# A minibinder on the helical face of a DUF3791 protein

The surface we are looking at belongs to a bacterial DUF3791 domain-containing protein. It is mostly helical, with a nonpolar patch of leucine, alanine and valine, several glutamates, and a tyrosine among polar neighbors. A 78-residue minibinder covered it, mainly with its third helix.

The target sequence: MMTDEKIKNSSELEFAVFCIENVAAKLGVDAERVYQAFTEQSDILNGYIVPEYEVLHTQSREYIVDDLLDLMKERGVEV

The starting binder: NNMSEELRKEAAKLIRAIQKLTGKEDPERFERFLEEAKKDPDAFLQKGIAYYYVGKIMGMDPELIDELKEAVERFAAQ

Every structure and binding outcome here was computed, and none was measured. A script chose the substitutions, all in the binder, and each variant was compared with the baseline, the best design up to that point.

## The middle of helix 3 and the loop beyond

Tyr51→Arg was expected to weaken binding greatly. The tyrosine had rested against the target's Leu13, Glu14 and Val17 and hydrogen-bonded to Glu14. Arginine might seem a natural partner for a glutamate, but this variant could not be placed on the target with any certainty.

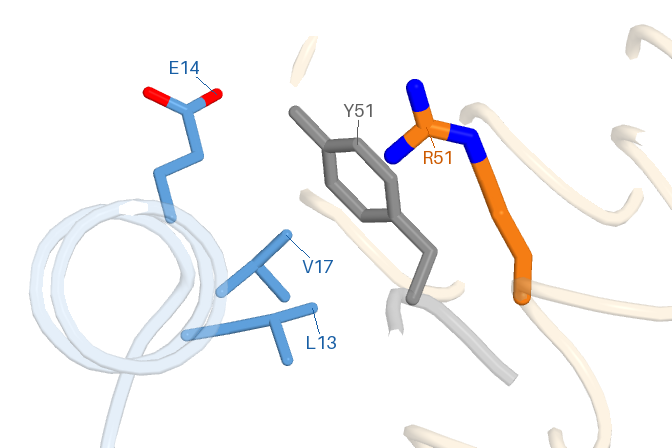
Tyr51→Arg, with the old side chain in gray, the new one in orange, and target residues Leu13, Glu14 and Val17 in blue. Throughout, dashed lines are the polar contacts of just the one model drawn; only those that persist from model to model count as bonds in the text.

Met60→Phe probably left the binder holding on much more tightly, according to the prediction. From its loop, methionine had reached only the target's Leu13, whereas the ring also met Asn9 and Ser10. That broader contact was one possible explanation, though a single comparison could not establish it. This variant became the baseline.

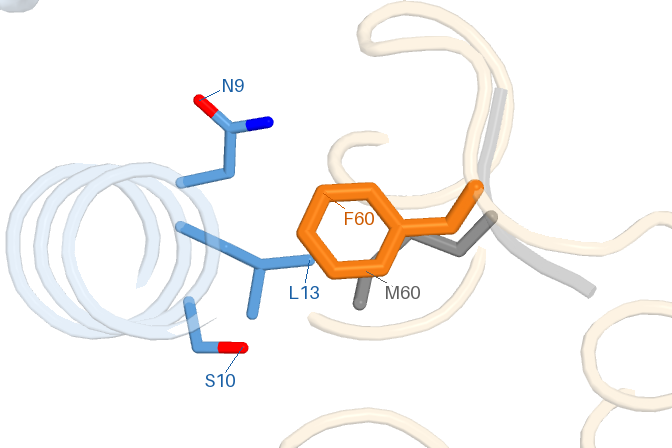
Met60→Phe beside target residues Asn9, Ser10 and Leu13.

## Helices 1 and 3

When Arg8→Glu was introduced, the modelled complex was about as tight as before. Neither side chain kept up any contact with the target from this part of helix 1, which may be why reversing the charge mattered so little. The baseline kept Arg8.

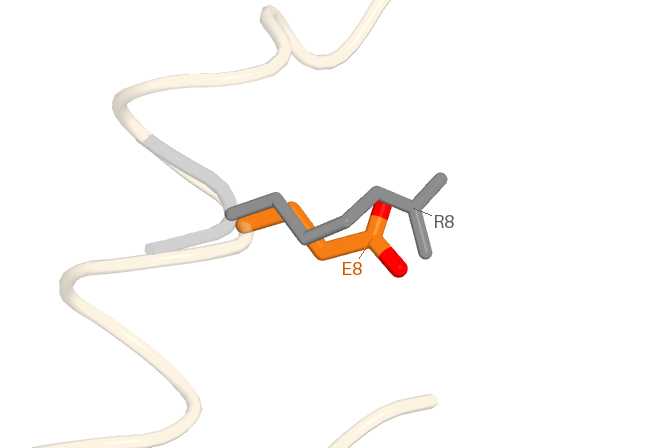
Arg8→Glu, with no target residue near enough to draw.

Tyr51→Ala was expected to weaken binding severely. Alanine only grazed the target's Val17, giving up both the ring's packing and the hydrogen bond to Glu14. Elsewhere, binder Leu21 settled against target Leu13 and binder Lys24 formed a salt bridge with target Glu14, but these apparently could not make up the loss.

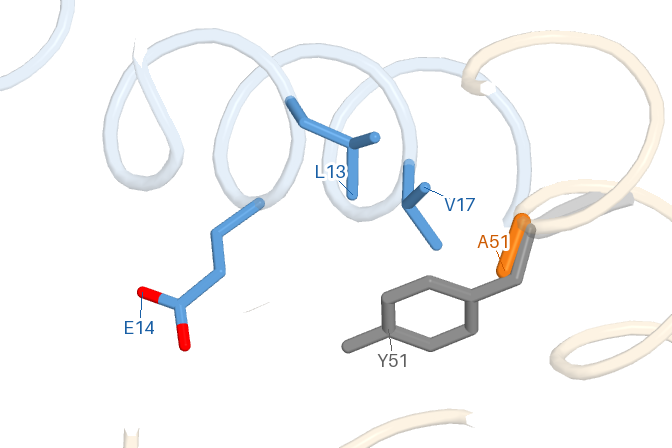
Tyr51→Ala with target residues Leu13, Glu14 and Val17.

Lys47→Met probably left a far looser complex, as modelled. Lysine, on helix 3, had both lain against the target's Glu21 and formed a salt bridge with it. Methionine preserved the packing alone, so we can infer that the positive charge was the valuable part.

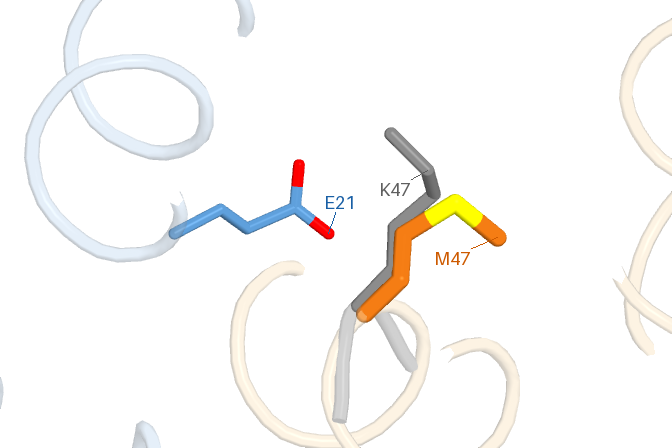
Lys47→Met opposite the target's Glu21.

When Leu21→Ile was introduced in helix 1, the predicted complex was weaker. Both isomers merely brushed the target's Ser10 and Leu13, so the contacts did not explain the difference. Leucine stayed.

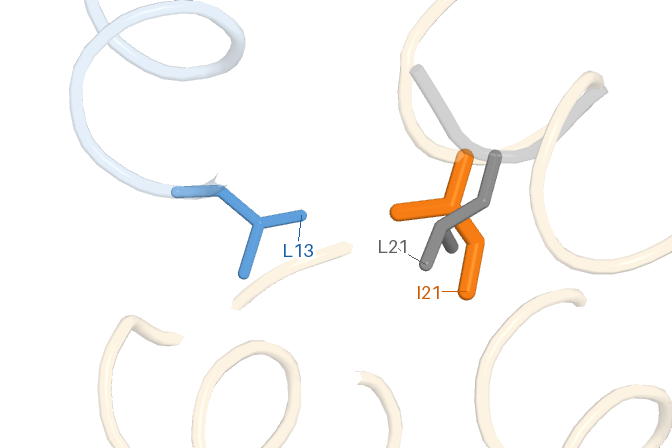
Leu21→Ile near the target's Leu13.

Tyr53→Trp was expected to leave binding much as it was. Tryptophan kept the packing against the target's Glu32 and Tyr35 and added Ala31, but lost the hydrogen bond to Glu32, while binder Gln46 lost contact with target Asp30. Gains and losses may have cancelled, and the baseline kept its tyrosine.

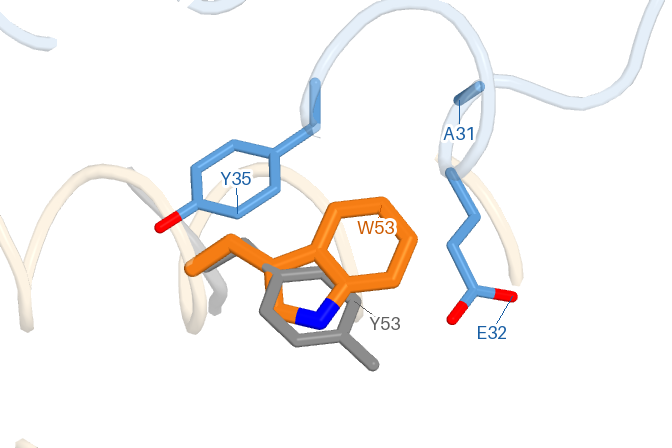
Tyr53→Trp among target residues Ala31, Glu32 and Tyr35.

## Along the target helix from Asn9 to Glu21

Phe60→Ala probably left the binder attached about as tightly, by the computation. Alanine lost the ring's contacts with the target's Asn9, Ser10 and Leu13, while binder Ala50 picked up target Ile20. Notice what that suggests: the earlier gain may have owed more to removing methionine than to adding a ring. Phe60 remained in the baseline.

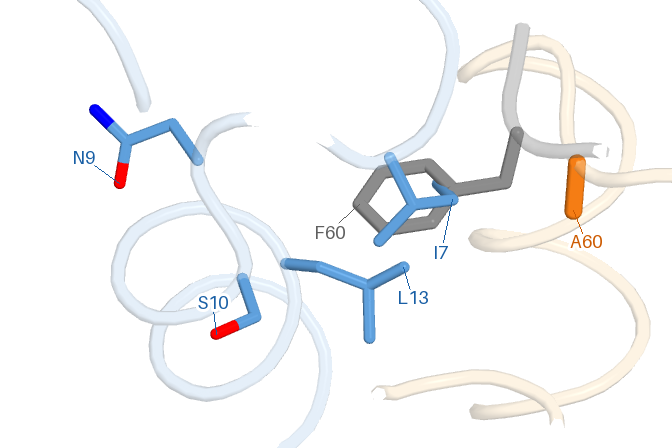
Phe60→Ala with target residues Ile7, Asn9, Ser10 and Leu13.

When Lys47→Leu was introduced, the computed complex was far weaker. No reliable bound arrangement emerged, so there were no new contacts to read. Leucine cannot form a salt bridge with the target's Glu21, however, and the outcome agreed with that for methionine.

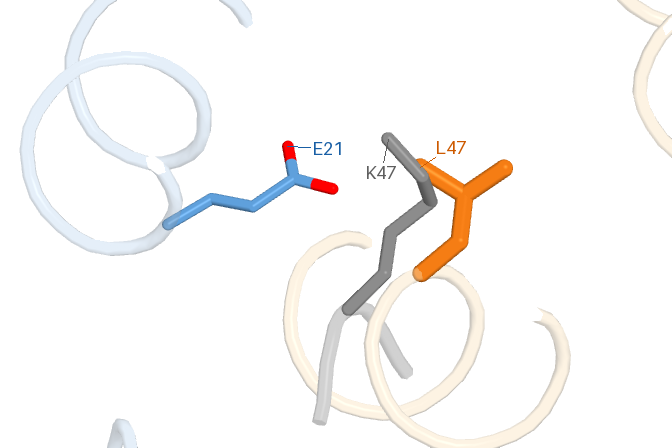
Lys47→Leu, laid onto the earlier design's pose, beside the target's Glu21.

Thr22→Gln was expected to weaken binding. Threonine had hydrogen-bonded through its backbone to the target's Ser10 and leaned against Glu14. Glutamine bonded to the backbone of Ser10 instead and let go of Glu14. Although binder Leu21 gained target Leu13, binder Tyr51 lost its packing and hydrogen bond with target Glu14, so some of the cost plausibly came from disturbing a neighbor.

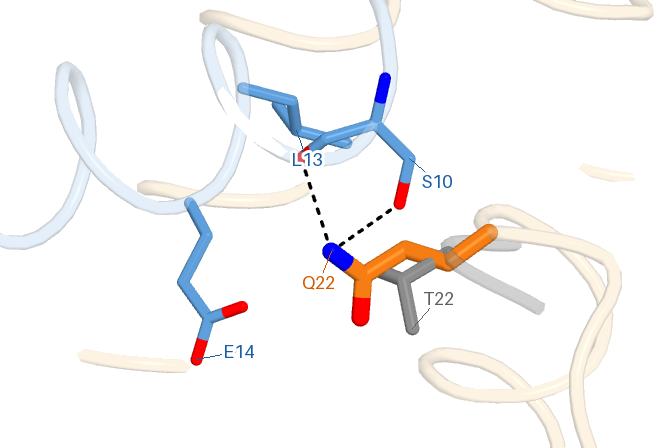
Thr22→Gln with target residues Ser10, Leu13 and Glu14.

Lys47→Tyr probably loosened the binder's predicted hold a great deal. The ring lay against the target's Val17 and Glu21, and binder Leu21 and Met58 gained contacts with target Leu13 and Val50, respectively. Yet the salt bridge was gone again, and extra packing seemed no replacement for it.

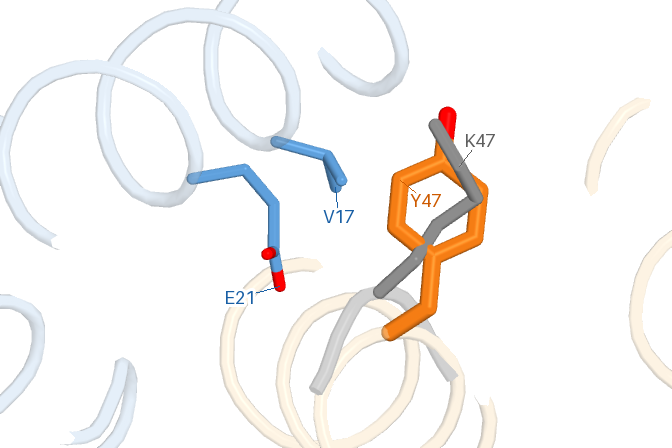
Lys47→Tyr beside target residues Val17 and Glu21.

When Met58→Ile was introduced, the modelled complex was much weaker. Methionine had spanned the target's Glu12 and Leu13, while isoleucine reached only Leu13, and binder Lys47 also lost its packing against target Glu21. A shorter, branched side chain may have fitted poorly at this end of helix 3, even with binder Leu21 now meeting target Leu13.

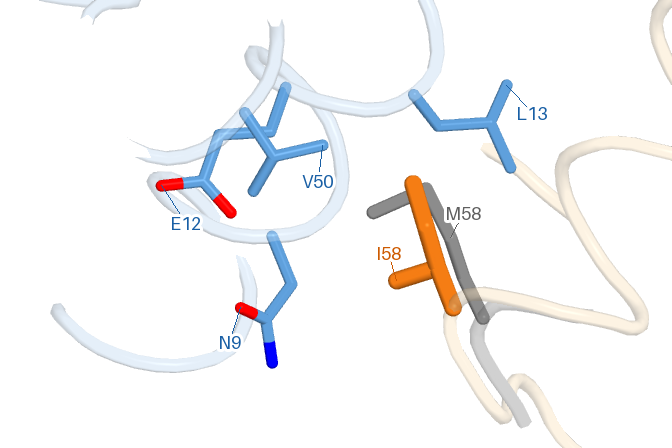
Met58→Ile with target residues Asn9, Glu12, Leu13 and Val50.

Tyr51→Trp was expected to weaken binding sharply. As with arginine, the binder found no dependable position on the target. Being aromatic was apparently not enough, and all the replacements suggested that tyrosine's particular shape and hydroxyl suited the site formed by target Leu13, Glu14 and Val17.

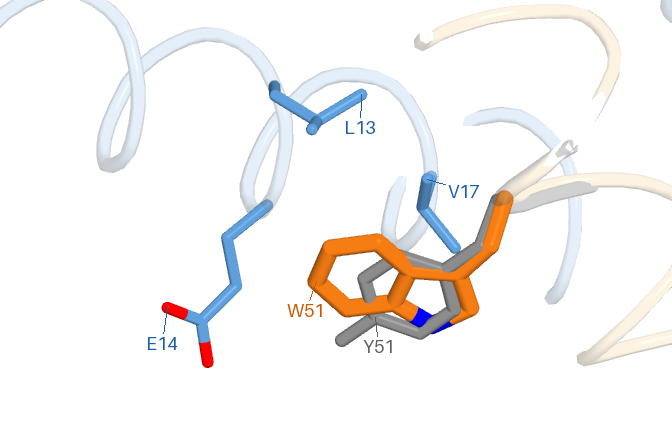
Tyr51→Trp with target residues Leu13, Glu14 and Val17.

## The target from Asp30 to Asn46, and the binder's helix 2

Ile57→His probably left the binder gripping more tightly, as predicted. Isoleucine had sat against the target's Tyr35 and Thr39. Histidine kept those contacts, extended to Leu45 and Asn46, and hydrogen-bonded to Tyr35 and Asn46, while binder Leu21 closed onto target Leu13. A ring that can both pack and hydrogen-bond seemed a better match for this partly polar patch. His57 joined Phe60 in the baseline.

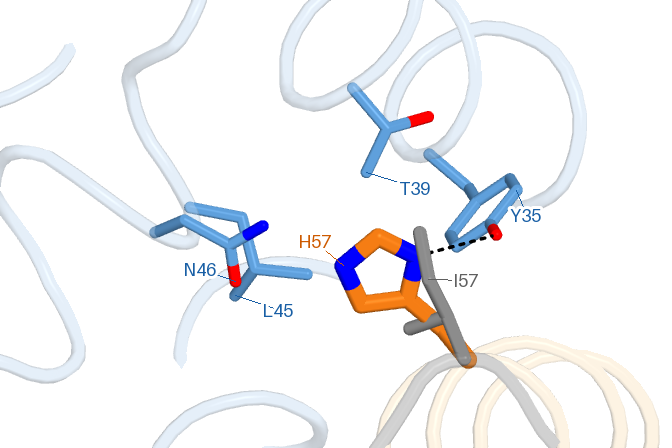
Ile57→His among target residues Tyr35, Thr39, Leu45 and Asn46.

When Phe33→Gln was introduced in helix 2, predicted binding was essentially no different. Neither residue had lasting contact with the target, and new packing between binder Gln46 and target Ala31 brought no evident benefit. The substitution was not carried forward.

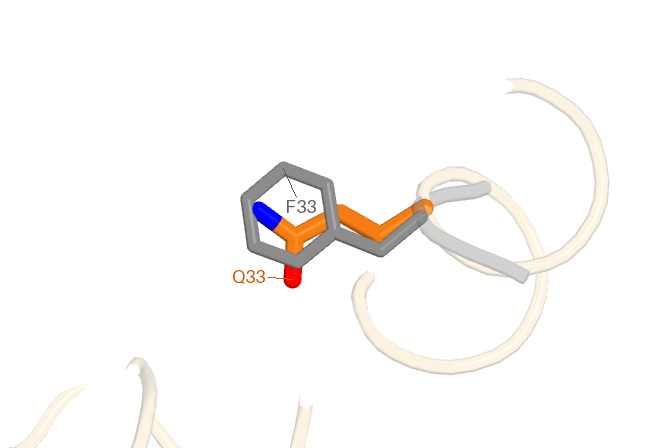
Phe33→Gln, with no target residue close enough to be shown.

Gln46→Met was expected to weaken binding. Both side chains rested against the target's Asp30, but only glutamine hydrogen-bonded to the backbone of Ala31. Methionine has similar reach and no amide, so that missing bond was the likely cause.

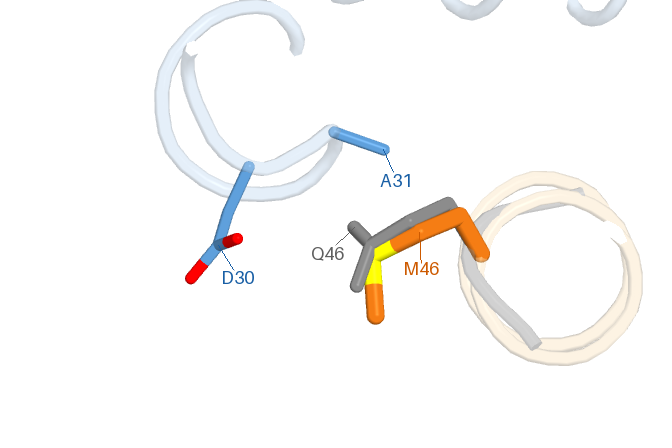
Gln46→Met beside target residues Asp30 and Ala31.

## Around the target's Leu13 and amino terminus

Gly55→Met probably left the modelled binder less tightly bound. Glycine had hardly reached the target's Leu13, and methionine pressed against it, but binder Leu21 and Val54 lost their own contacts there, and binder Thr22 lost its backbone hydrogen bond to target Ser10. The added bulk seemed to displace its neighbors. A new hydrogen bond from binder Gln46 to target Asp30, and contact between binder Ile49 and target Ala31, did not compensate.

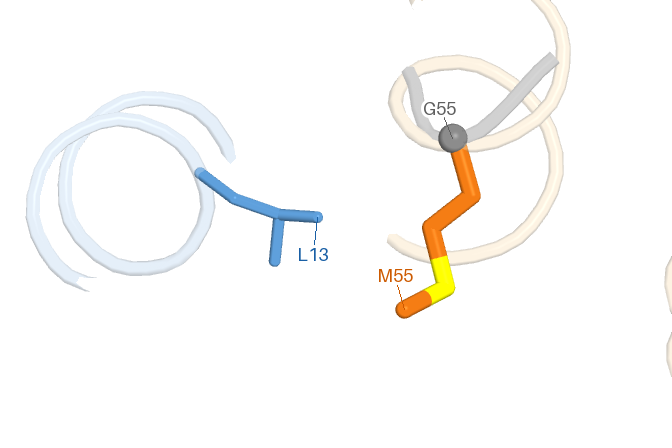
Gly55→Met next to the target's Leu13.

When Gly23→Ile was introduced, the computed complex was about as tight as the baseline. From the loop after helix 1, isoleucine lay against the target's Met2, which glycine had only skimmed. Such a contact between loops may have been too peripheral to matter, and glycine stayed.

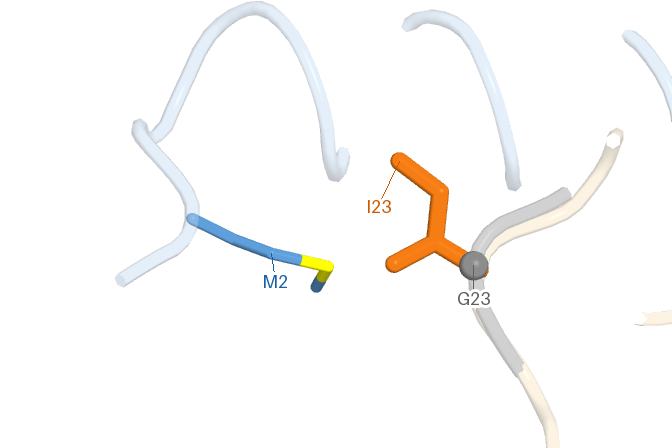
Gly23→Ile near the target's Met2.

Leu21→Ile, now on the baseline containing His57, was expected to leave binding roughly unchanged. Isoleucine drew back from the target's Leu13 and binder Phe60 lost target Ser10, while binder Gln46 gained packing against target Ala31. These shifts did not explain why the same substitution had been costly earlier. It was not kept.

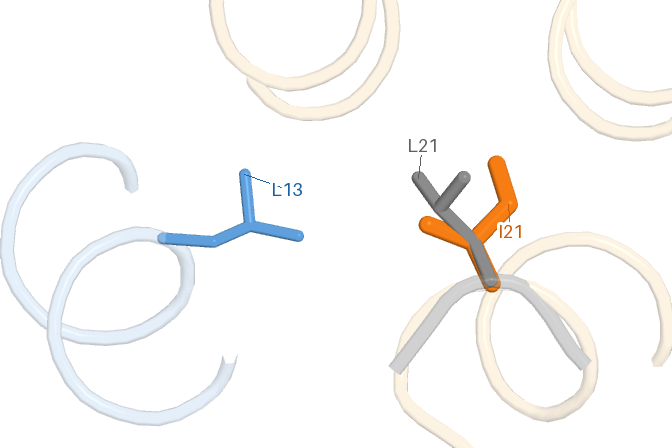
Leu21→Ile with the target's Leu13.

## The whole interface

The best design overall carried Ile57→His + Met60→Phe. It was predicted to bind far better than the starting binder, with a confidently modelled interface.

Its sequence: NNMSEELRKEAAKLIRAIQKLTGKEDPERFERFLEEAKKDPDAFLQKGIAYYYVGKHMGFDPELIDELKEAVERFAAQ

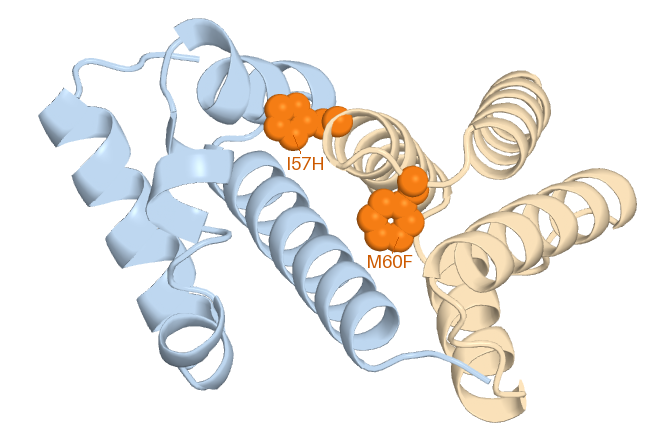
The final complex, with the target in pale blue, the binder in pale orange, and the side chains from Ile57→His + Met60→Phe as orange spheres.

So what did this target want from a binder? The predictions favored a helix laid across the target's Leu13, Ala16 and Val17, with binder Ala50 and Val54 supplying nonpolar contact. They strongly favored tyrosine at binder position 51, covering that patch while bonding to target Glu14, a positively charged lysine at 47 opposite target Glu21, and a long, flexible methionine at 58.

Around that center, they favored hydrogen bonds combined with packing: binder His57 against target Tyr35 and Asn46, binder Gln46 at the backbone of target Ala31, and binder Thr22 beside target Ser10. At binder position 60, phenylalanine and alanine served about equally, so moving away from methionine seemed to be what counted.

The predictions argued against uncharged replacements at binder position 47, against arginine, alanine or tryptophan at 51, and against bulk at 55 or isoleucine at 58. Isoleucine at 21 was neutral at best, and the substitutions at 8, 23, 33 and 53 made little difference. Added packing alone was a poor guide to predicted binding, especially when it came at the price of a salt bridge or hydrogen bond.